Target, an anti-sigma factor antagonist from Bacteroidota (possibly one domain of it): MIDYFILNGETTTISLSGRLLSDNDLQAVSAEVEKLKNWKVILDLKDLSYINSSGIAFLVRILTRSRVNGGDTVICKVNSSLQKLFDITKMQDVFKIYDNQEDAIAHFK
Starting binder, a 121-residue nanobody: QVQLVESGGGLVQAGGSLRLSCAASGYIYSFSNIGWFRQAPGKEREGVAAMFNRTGRTLYADSVKGRFTISRDKGKNTVYLQMDSLKPEDTATYYCAARVIPYGGTVEQHWGQGTQVTVSS

The two are predicted to dock like this:
């Protein structure tokens, strides 16, 4: 089950918590992404405990959508439970990844 | 069925403080998060603060970070927003909300009716 919260401002921060595994999880978050008006997107993954290949593809789709809309998507706060998976899947080759939100916001300045 | 009722709003001078309360009937801990939103006239509703139920992590909009604190009293099923160093731009209707991600994928947001906060200079 996935929990999320979206903070709007100069950037859009999407904070994810829990496990991103199922089509139901993806549909819920996708519905909110479809409503975005600010495509300077930060994915805050501090509380994301698990993600599978479908979830990773979904994060990449957010990146593609943001770039199509003139923005970008970056990641911040990859936690220790996900670090090995991100290393194996080479997520750092796909996303700019920051340790904190402040540096992620600076990407868009 | 979850029902949320906000209280604690009012008129306050700039630099002042207010504490908003959100009383929940039902089992608020079955929700994925609990948060506060605000809407000023002519503006879109924006998230202000949230607490993730699973981890207890708190999240704040940049405009309120350091001034607002979300907390809860599990014994009373009550969520609070302590608002310090209030500014006129904090003037808005404040809503508490709980998000449910039910089995089946449809996201549901339960909203309170709102409480007015007015900050004068």
């Amino acid at each position: 089950m996935i929990d999320y919260f979206i903070l709007n401002g100069e950037t859009t921060t999407i904070s994810l918590s829990g496990r991103l595994l199922s089509d139901n999880d993806l549909q819920a978050v996708s519905a909110e992404v479809e409503k975005l008006k600010n495509w300077k997107v930060i994915l805050d993954l501090k509380d994301l405990s698990y993600i599978n290949s479908s979830g990773i593809a979904f994060l990449v789709r957010i990146l593609t959508r943001s770039r199509v809309n003139g923005g970008d998507t970056v990641i911040c706060k990859v936690n220790s439970s996900l670090q090995k998976l991100f290393d194996i899947t080479k997520m750092q080759d796909v996303f700019k990844i920051y340790d904190n939100q402040e540096d992620a916001i600076a990407h868009f300045k | 069925q979850v029902q949320l009722v906000e209280s604690g709003g009012g008129l306050v001078q700039a630099g002042g403080s207010l504490r908003l309360s959100c009383a929940a009937s039902g089992y608020i801990y079955s929700f994925s998060n609990i948060g506060w939103f605000r809407q000023a006239p002519g503006k879109e509703r924006e998230g202000v603060a949230a607490m993730f139920n699973r981890t207890g992590r708190t999240l704040y909009a940049d405009s309120v970070k350091g001034r607002f604190t979300i907390s809860r009293d599990k014994g009373k099923n009550t969520v609070y927003l302590q608002m310090d160093s209030l500014k006129p731009e904090d003037t808005a209707t404040y809503y508490c909300a709980a998000r449910v991600i039910p089995y089946g994928g449809t996201v549901e947001q339960h909203w309170g009716q709102g409480t007015q906060v007015t900050v004068s200079s």

Residues in both chains are numbered sequentially as shown, so the nanobody positions won't match the usual antibody schemes. Everything below, structures and outcomes alike, was computed in silico from how a model rated the interface; nothing was measured, and whether any of these designs really binds is unknown.

The site centred on the target's strand residues Asp3, Tyr4 and Phe5, with Ser15 and Ser17 alongside. To one side lay a charged patch: Asp44, Lys46, Asp47 and Lys77. In the starting model, the binder's CDR1 residues Ser32 and Asn33 hydrogen-bonded to Asp3. From CDR2, Phe52 lay across the strand residues, Thr55 touched Asp47, and Arg57 formed salt bridges with Asp44 and Asp47. Arg99 in CDR3 rested on Tyr4, while framework Glu44 paired with Lys37. Each mutant below was built on the working design, meaning the best one up to that point.

Affinity annotation (p.Arg99Asn): a large predicted decline from the working design, which stayed as it was. Arg99, in CDR3, had lain against the target's Tyr4. The model gave no dependable placement for Asn99, so there were no new contacts to read. A plausible reason is that the shorter side chain, in this setting, could not cover Tyr4 as the arginine had.

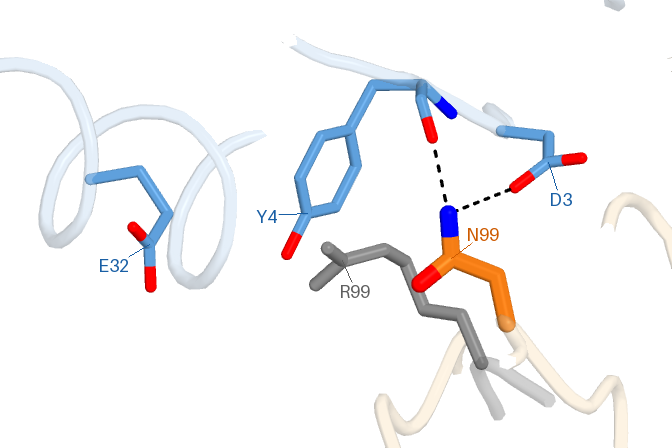
Close-up of p.Arg99Asn, with the old side chain gray, the new one orange, and target residues Asp3, Tyr4 and Glu32 blue. The close-ups each come from a single predicted structure, whose polar contacts are dashed; the text goes by what most predictions agree on, which may be fewer bonds.

Mutation p.Ser32Gly; binding call: predicted to be far weaker than the working design, so it was not kept. Ser32 sits in CDR1, where it hydrogen-bonded to the target's Asp3 and packed against it. Glycine has no side chain to do either. That loss probably mattered, although the mutant's own pose was too uncertain to show what replaced the contact.

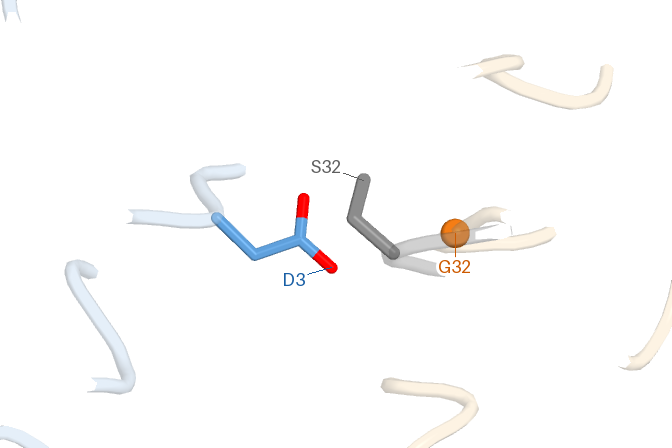
Close-up of p.Ser32Gly beside the target's Asp3.

Note: p.Asn33Arg/p.Thr55Asp/p.Arg99Ser was expected to weaken the complex severely, and the working design was retained. Asn33 had made several hydrogen bonds to Asp3 and Tyr4, Thr55 had touched Asp47, and Arg99 had rested on Tyr4. None of the three replacements had a trustworthy pose. Asp55 would put a negative charge near the target's negative Asp47, a likely handicap, but the three edits came together and their shares can't be separated.

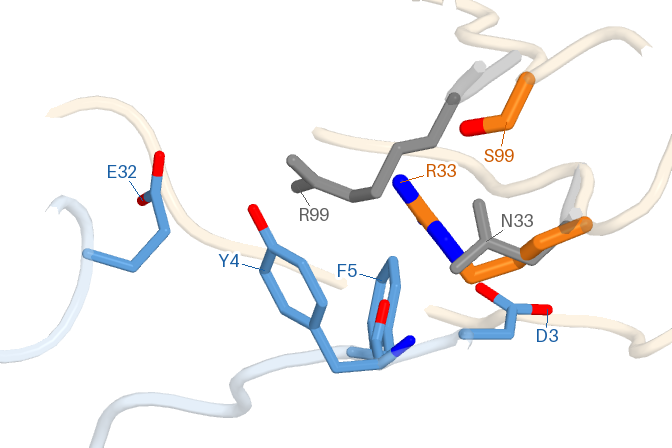
Close-up of p.Asn33Arg and p.Arg99Ser, laid onto the earlier design's pose, with target residues Asp3, Tyr4, Phe5 and Glu32.

The p.Phe52His variant was a drop, predicted to bind the target far worse; the working design kept its phenylalanine. Phe52, in CDR2, had the broadest contact in the starting interface, touching Asp3, Tyr4, Phe5, Ser15 and Ser17. Histidine is still aromatic but smaller and more polar, so it probably suited the greasy part of this surface less well. Its placement was not reliable enough to confirm that.

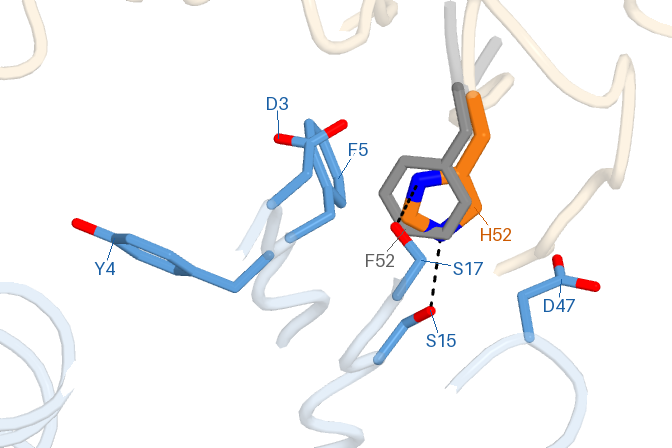
Close-up of p.Phe52His, with target residues Asp3, Tyr4, Phe5, Ser15, Ser17 and Asp47.

Assessed p.Gln109Arg; the binder was predicted to outperform the working design by a wide margin, so Arg109 was carried forward. Gln109, near the end of CDR3, had no lasting contact with the target. Arg109 packed against the target's Phe5, and elsewhere Thr55 gained a hydrogen bond to Asp47. The likely benefit is that a long side chain could reach an aromatic surface that glutamine had left alone.

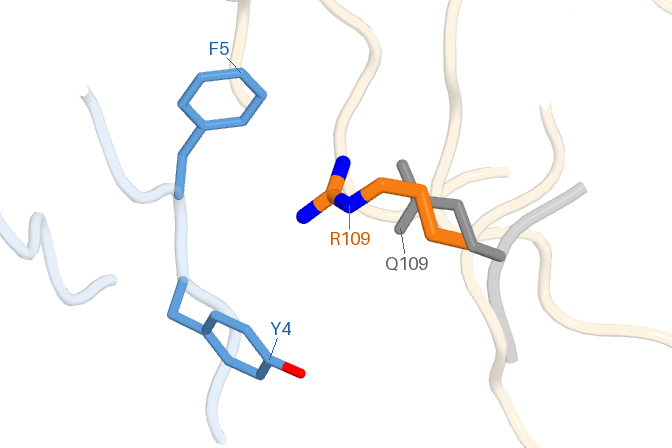
Close-up of p.Gln109Arg, with target residues Tyr4 and Phe5.

Affinity annotation (p.Ile101Val): no real predicted departure from the working design, so Ile101 stayed. In CDR3, Ile101 only grazed the target's Met1, while Val101 packed against it a little more firmly. Both are greasy side chains of similar size, which may be why the swap counted for so little.

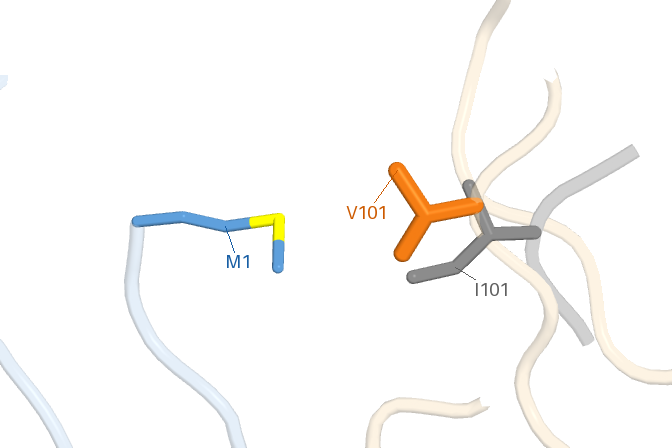
Close-up of p.Ile101Val beside the target's Met1.

Mutation p.Arg57Tyr; binding call: predicted improvement over the working design, and Tyr57 was carried forward. Arg57, in CDR2, had salt bridges to Asp44 and Asp47 but also sat close to two like charges, Lys46 and Lys77. Tyr57 gave up the salt bridges, hydrogen-bonded to Asp44 and Lys77, and packed on Asp44, Lys46 and Asp47. Arg54 meanwhile gained a salt bridge with Asp47. A neutral ring that can hydrogen-bond probably suits this mixed-charge patch better than another positive charge.

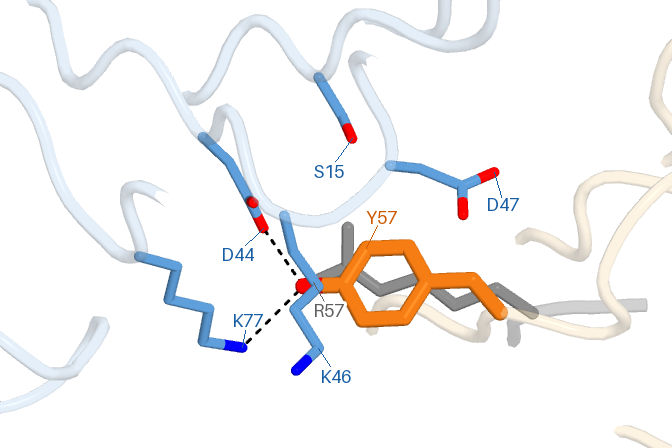
Close-up of p.Arg57Tyr, with target residues Ser15, Asp44, Lys46, Asp47 and Lys77.

Note: p.Ile101Val, now tested alongside Arg109 and Tyr57, was expected to leave the complex about as strong as before, and it was not adopted. This time Ile101 was the one packing on Met1, and Val101 had no steady contact. The binder's Asp62 also came near the target's Glu102, a like charge. The contact shifted in the opposite direction from the earlier test with the same flat result, so this touch on Met1 seems to carry little weight.

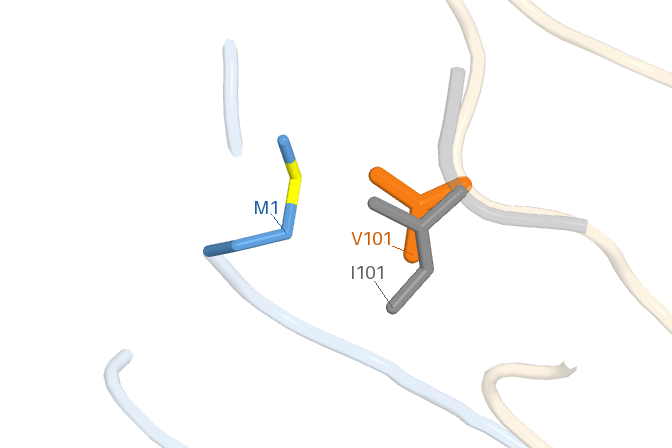
Close-up of p.Ile101Val in the updated design, beside the target's Met1.

The p.Ser32Ala variant was another drop, with far worse predicted binding; Ser32 stayed. Ala32 lost both the hydrogen bond to Asp3 and the packing against it. Its neighbours rearranged: Asn33 picked up contacts with Phe5 and Ser17 but lost its bond to the Tyr4 backbone, and Phe52 moved off Asp3 and Tyr4 towards Asp47. Removing one hydroxyl was the whole edit, so the polar link to Asp3 was probably what mattered.

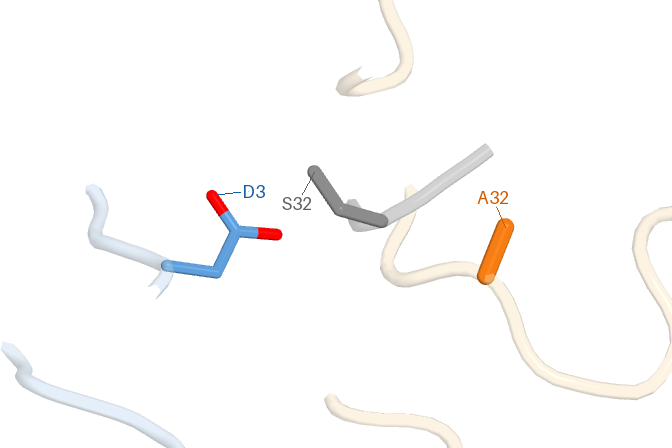
Close-up of p.Ser32Ala beside the target's Asp3.

Assessed p.Ile101Val/p.Tyr103Arg/p.Val107Ile; the binder was predicted to perform about like the working design, and none of the three was taken up. All three lie in CDR3. Val101 lost the contact with Met1, position 103 had no steady contact before or after, and Ile107 packed on Met1 just as Val107 had. With so little changed at the interface, a flat result is unsurprising, though small opposing effects could be hidden in the sum.

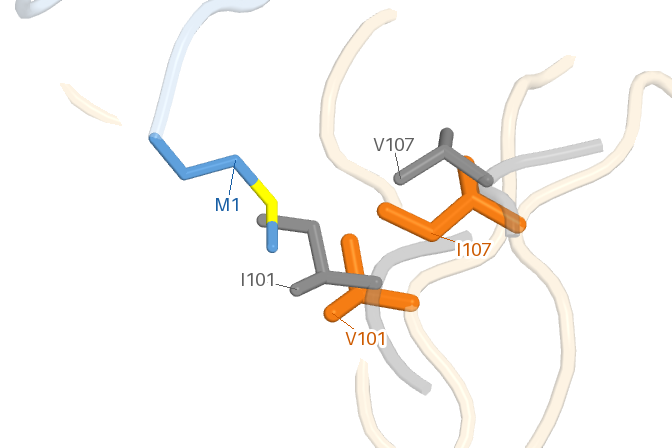
Close-up of p.Val107Ile and p.Ile101Val beside the target's Met1.

Affinity annotation (p.Val107Asp): again no clear predicted departure from the working design, which kept Val107. The valine had packed on Met1; Asp107 left it and came only marginally near Ala28. Trading a greasy side chain for a charged one at so little predicted cost suggests that the contact between Val107 and Met1 was not holding much together.

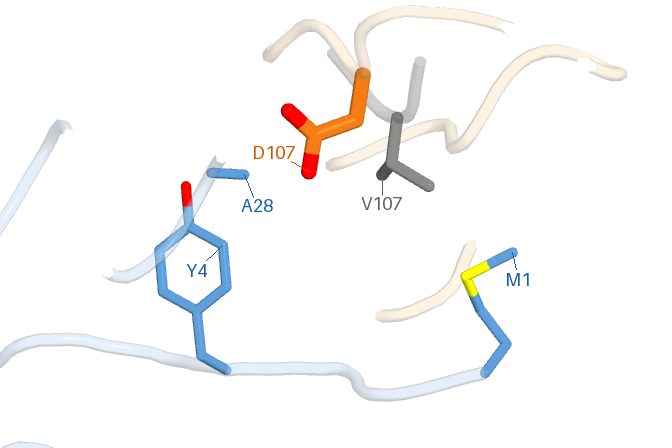
Close-up of p.Val107Asp, with target residues Met1, Tyr4 and Ala28.

Mutation p.Ser32Asn/p.Phe52Met/p.Leu59Ser; binding call: predicted to be far weaker than the working design, so nothing was carried over. Asn32 kept only a faint contact with Asp3. Met52 held all of Phe52's contacts and added Leu16, while Ser59 swapped Leu7 and Ser15 for Phe5. Arg109 gained a salt bridge with Glu32, but Phe37 came off Phe5 and Arg54 lost its bonds to Asp47. The larger Asn32 may have fitted poorly against Asp3, yet the bundle doesn't show which edit did the damage.

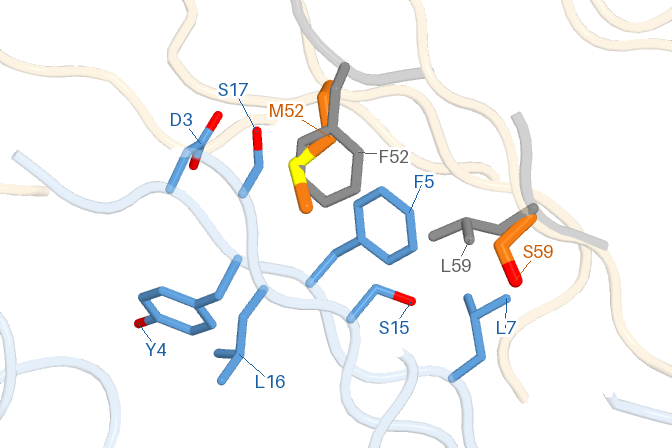
Close-up of p.Phe52Met and p.Leu59Ser, with target residues Asp3, Tyr4, Phe5, Leu7, Ser15, Leu16 and Ser17.

Note: p.Asn33Ser/p.Arg99Asn/p.Val107Ile was expected to strengthen the complex, and all three edits joined the working design. Asn33 had bonded to Asp3 and Tyr4, and Arg99 had a salt bridge with Asp3 and packed on Tyr4. Afterwards Ser33 and Asn99 both hydrogen-bonded to Asp3 and packed on Phe5, Asn99 also bonded to the Tyr4 backbone, and Ile107 moved from Met1 onto Asp3 and Tyr4. Further off, Gly47 formed a backbone hydrogen bond with Asn8. Asn99 had looked poor on its own in the starting design, so its value seems to depend on its surroundings; perhaps the smaller Ser33 left it room.

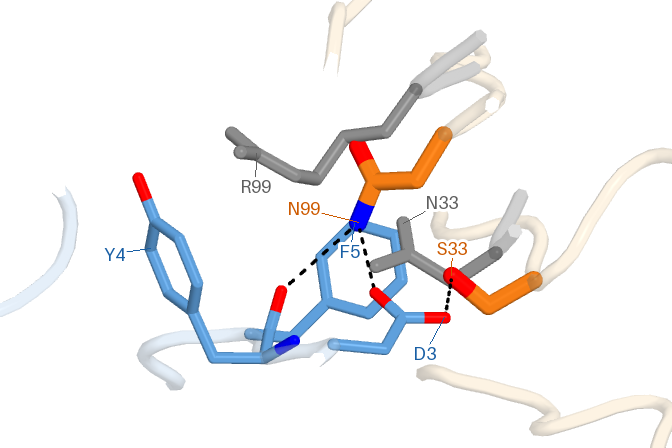
Close-up of p.Arg99Asn and p.Asn33Ser, with target residues Asp3, Tyr4 and Phe5.

The p.Tyr57Arg/p.Ile101Val/p.Pro102Tyr variant was a drop, predicted to bind far worse, and the working design was unchanged. Arg57 restored the salt bridges to Asp44 and Asp47, along with the crowding by Lys46 and Lys77. Val101 kept the contacts of Ile101, and Tyr102 only skimmed Met1. Framework residues Glu46 and Gly47 lost their contacts with Asn8. The returning positive charge may have contributed, but the edits were not tested separately.

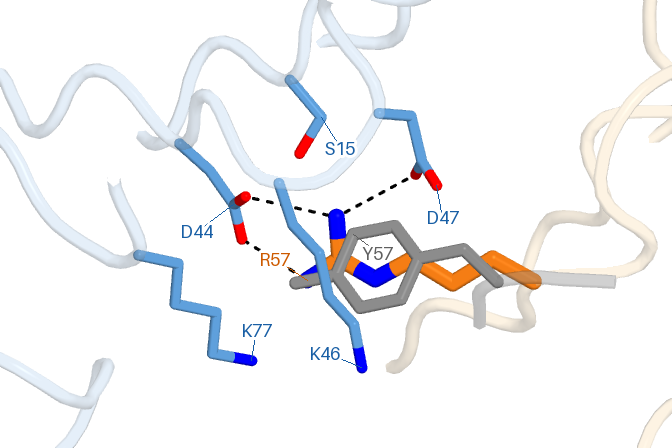
Close-up of p.Tyr57Arg, with target residues Ser15, Asp44, Lys46, Asp47 and Lys77.

Assessed p.Tyr103Arg; the binder was predicted to perform about like the working design, so Tyr103 stayed. Neither side chain had a steady contact with the target. This part of CDR3 apparently points away from the interface, which would explain why so large a chemical change made no clear difference.

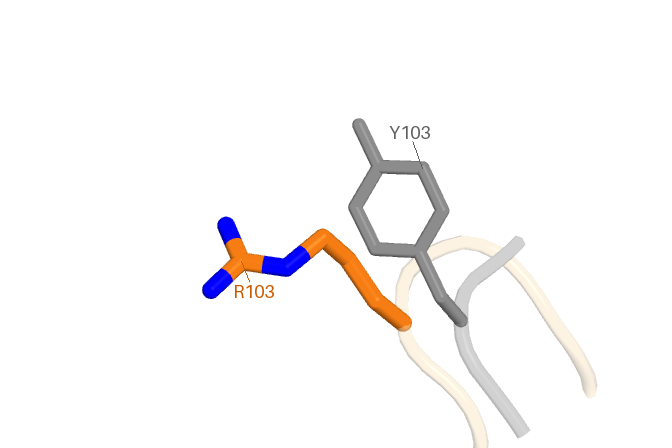
Close-up of p.Tyr103Arg, with no target residue close enough to be drawn.

Affinity annotation (p.Asn53Ile/p.Tyr57Arg/p.Pro102Tyr): a predicted decline from the working design, and none was kept. Positions 53 and 102 had no steady contact before or after. Arg57 again exchanged tyrosine's hydrogen bonds for salt bridges beside two lysines, and the contacts of Glu46 and Gly47 with Asn8 weakened or vanished. Position 57 is the most visible suspect, though not an isolated one.

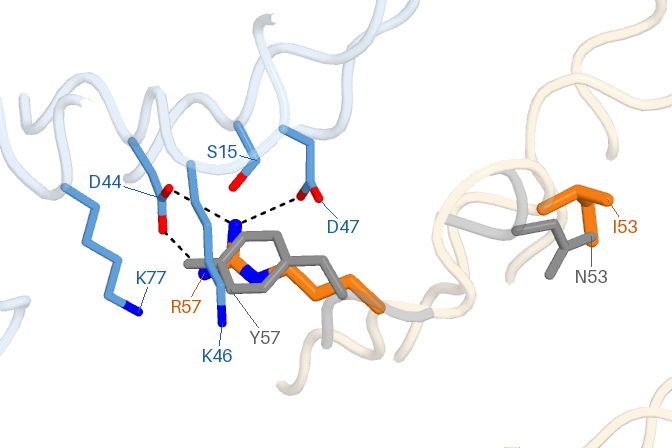
Close-up of p.Tyr57Arg and p.Asn53Ile, with target residues Ser15, Asp44, Lys46, Asp47 and Lys77.

Mutation p.Thr55Val/p.Tyr57Arg/p.Pro102Tyr; binding call: predicted to be weaker than the working design, which therefore stood. Val55 still packed on Asp47 but, having no hydroxyl, lost Thr55's hydrogen bond to it. Arg57 behaved as before, Tyr102 barely reached Met1, and Arg54 lost its bonds to Asp47. Fewer polar links to Asp47 could account for part of the decline, but the three edits can't be told apart.

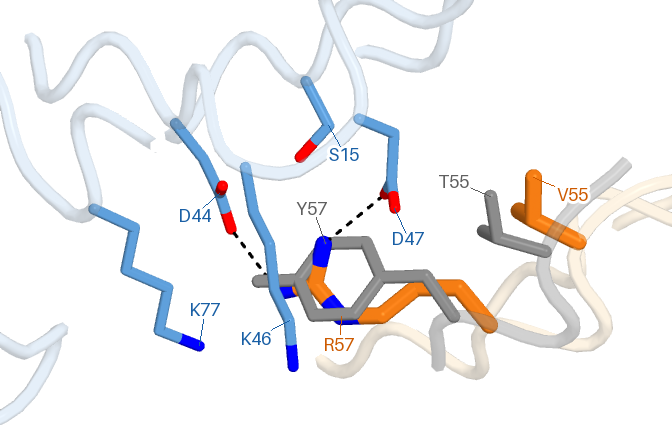
Close-up of p.Tyr57Arg and p.Thr55Val, with target residues Ser15, Asp44, Lys46, Asp47 and Lys77.

The best design overall was therefore the one carrying p.Asn33Ser, p.Arg57Tyr, p.Arg99Asn, p.Val107Ile and p.Gln109Arg, predicted to bind far better than the start.

Final design: QVQLVESGGGLVQAGGSLRLSCAASGYIYSFSSIGWFRQAPGKEREGVAAMFNRTGYTLYADSVKGRFTISRDKGKNTVYLQMDSLKPEDTATYYCAANVIPYGGTIERHWGQGTQVTVSS

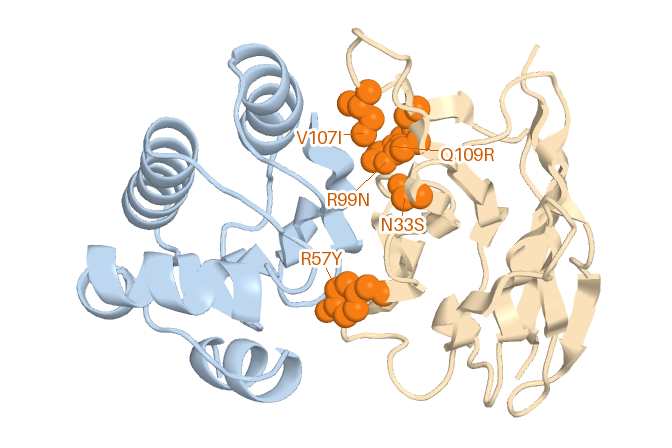
The whole final complex, target pale blue and binder pale orange, with the side chains that differ from the start as orange spheres.

As for what this target wants from a binder, the predictions favor a small hydroxyl side chain at position 32, facing Asp3: glycine and alanine each cost a great deal, and asparagine appeared only in a losing bundle. They favor phenylalanine at 52, spread over the strand; histidine alone was much worse, and methionine was never tested by itself. At 57 they favor tyrosine over arginine, since the patch mixes Asp44 and Asp47 with Lys46 and Lys77. The direct swap supports that, and the three bundles that reversed it all fell, though always with Pro102Tyr present. At 109, a long arginine against Phe5 was a large gain over glutamine.

Ser33, Asn99 and Ile107 are best treated as a set, because only the combination was predicted to help, and Asn99 alone had hurt the starting design. Thr55 is worth keeping for its link to Asp47, but aspartate and valine were tried there only alongside other edits. Positions 101 and 103 tolerated change, as did 107 before the set came in, so they look like poor places to seek large gains. The main things to avoid are losing the polar contact with Asp3, shrinking the aromatic at 52, and adding positive charge beside the two lysines.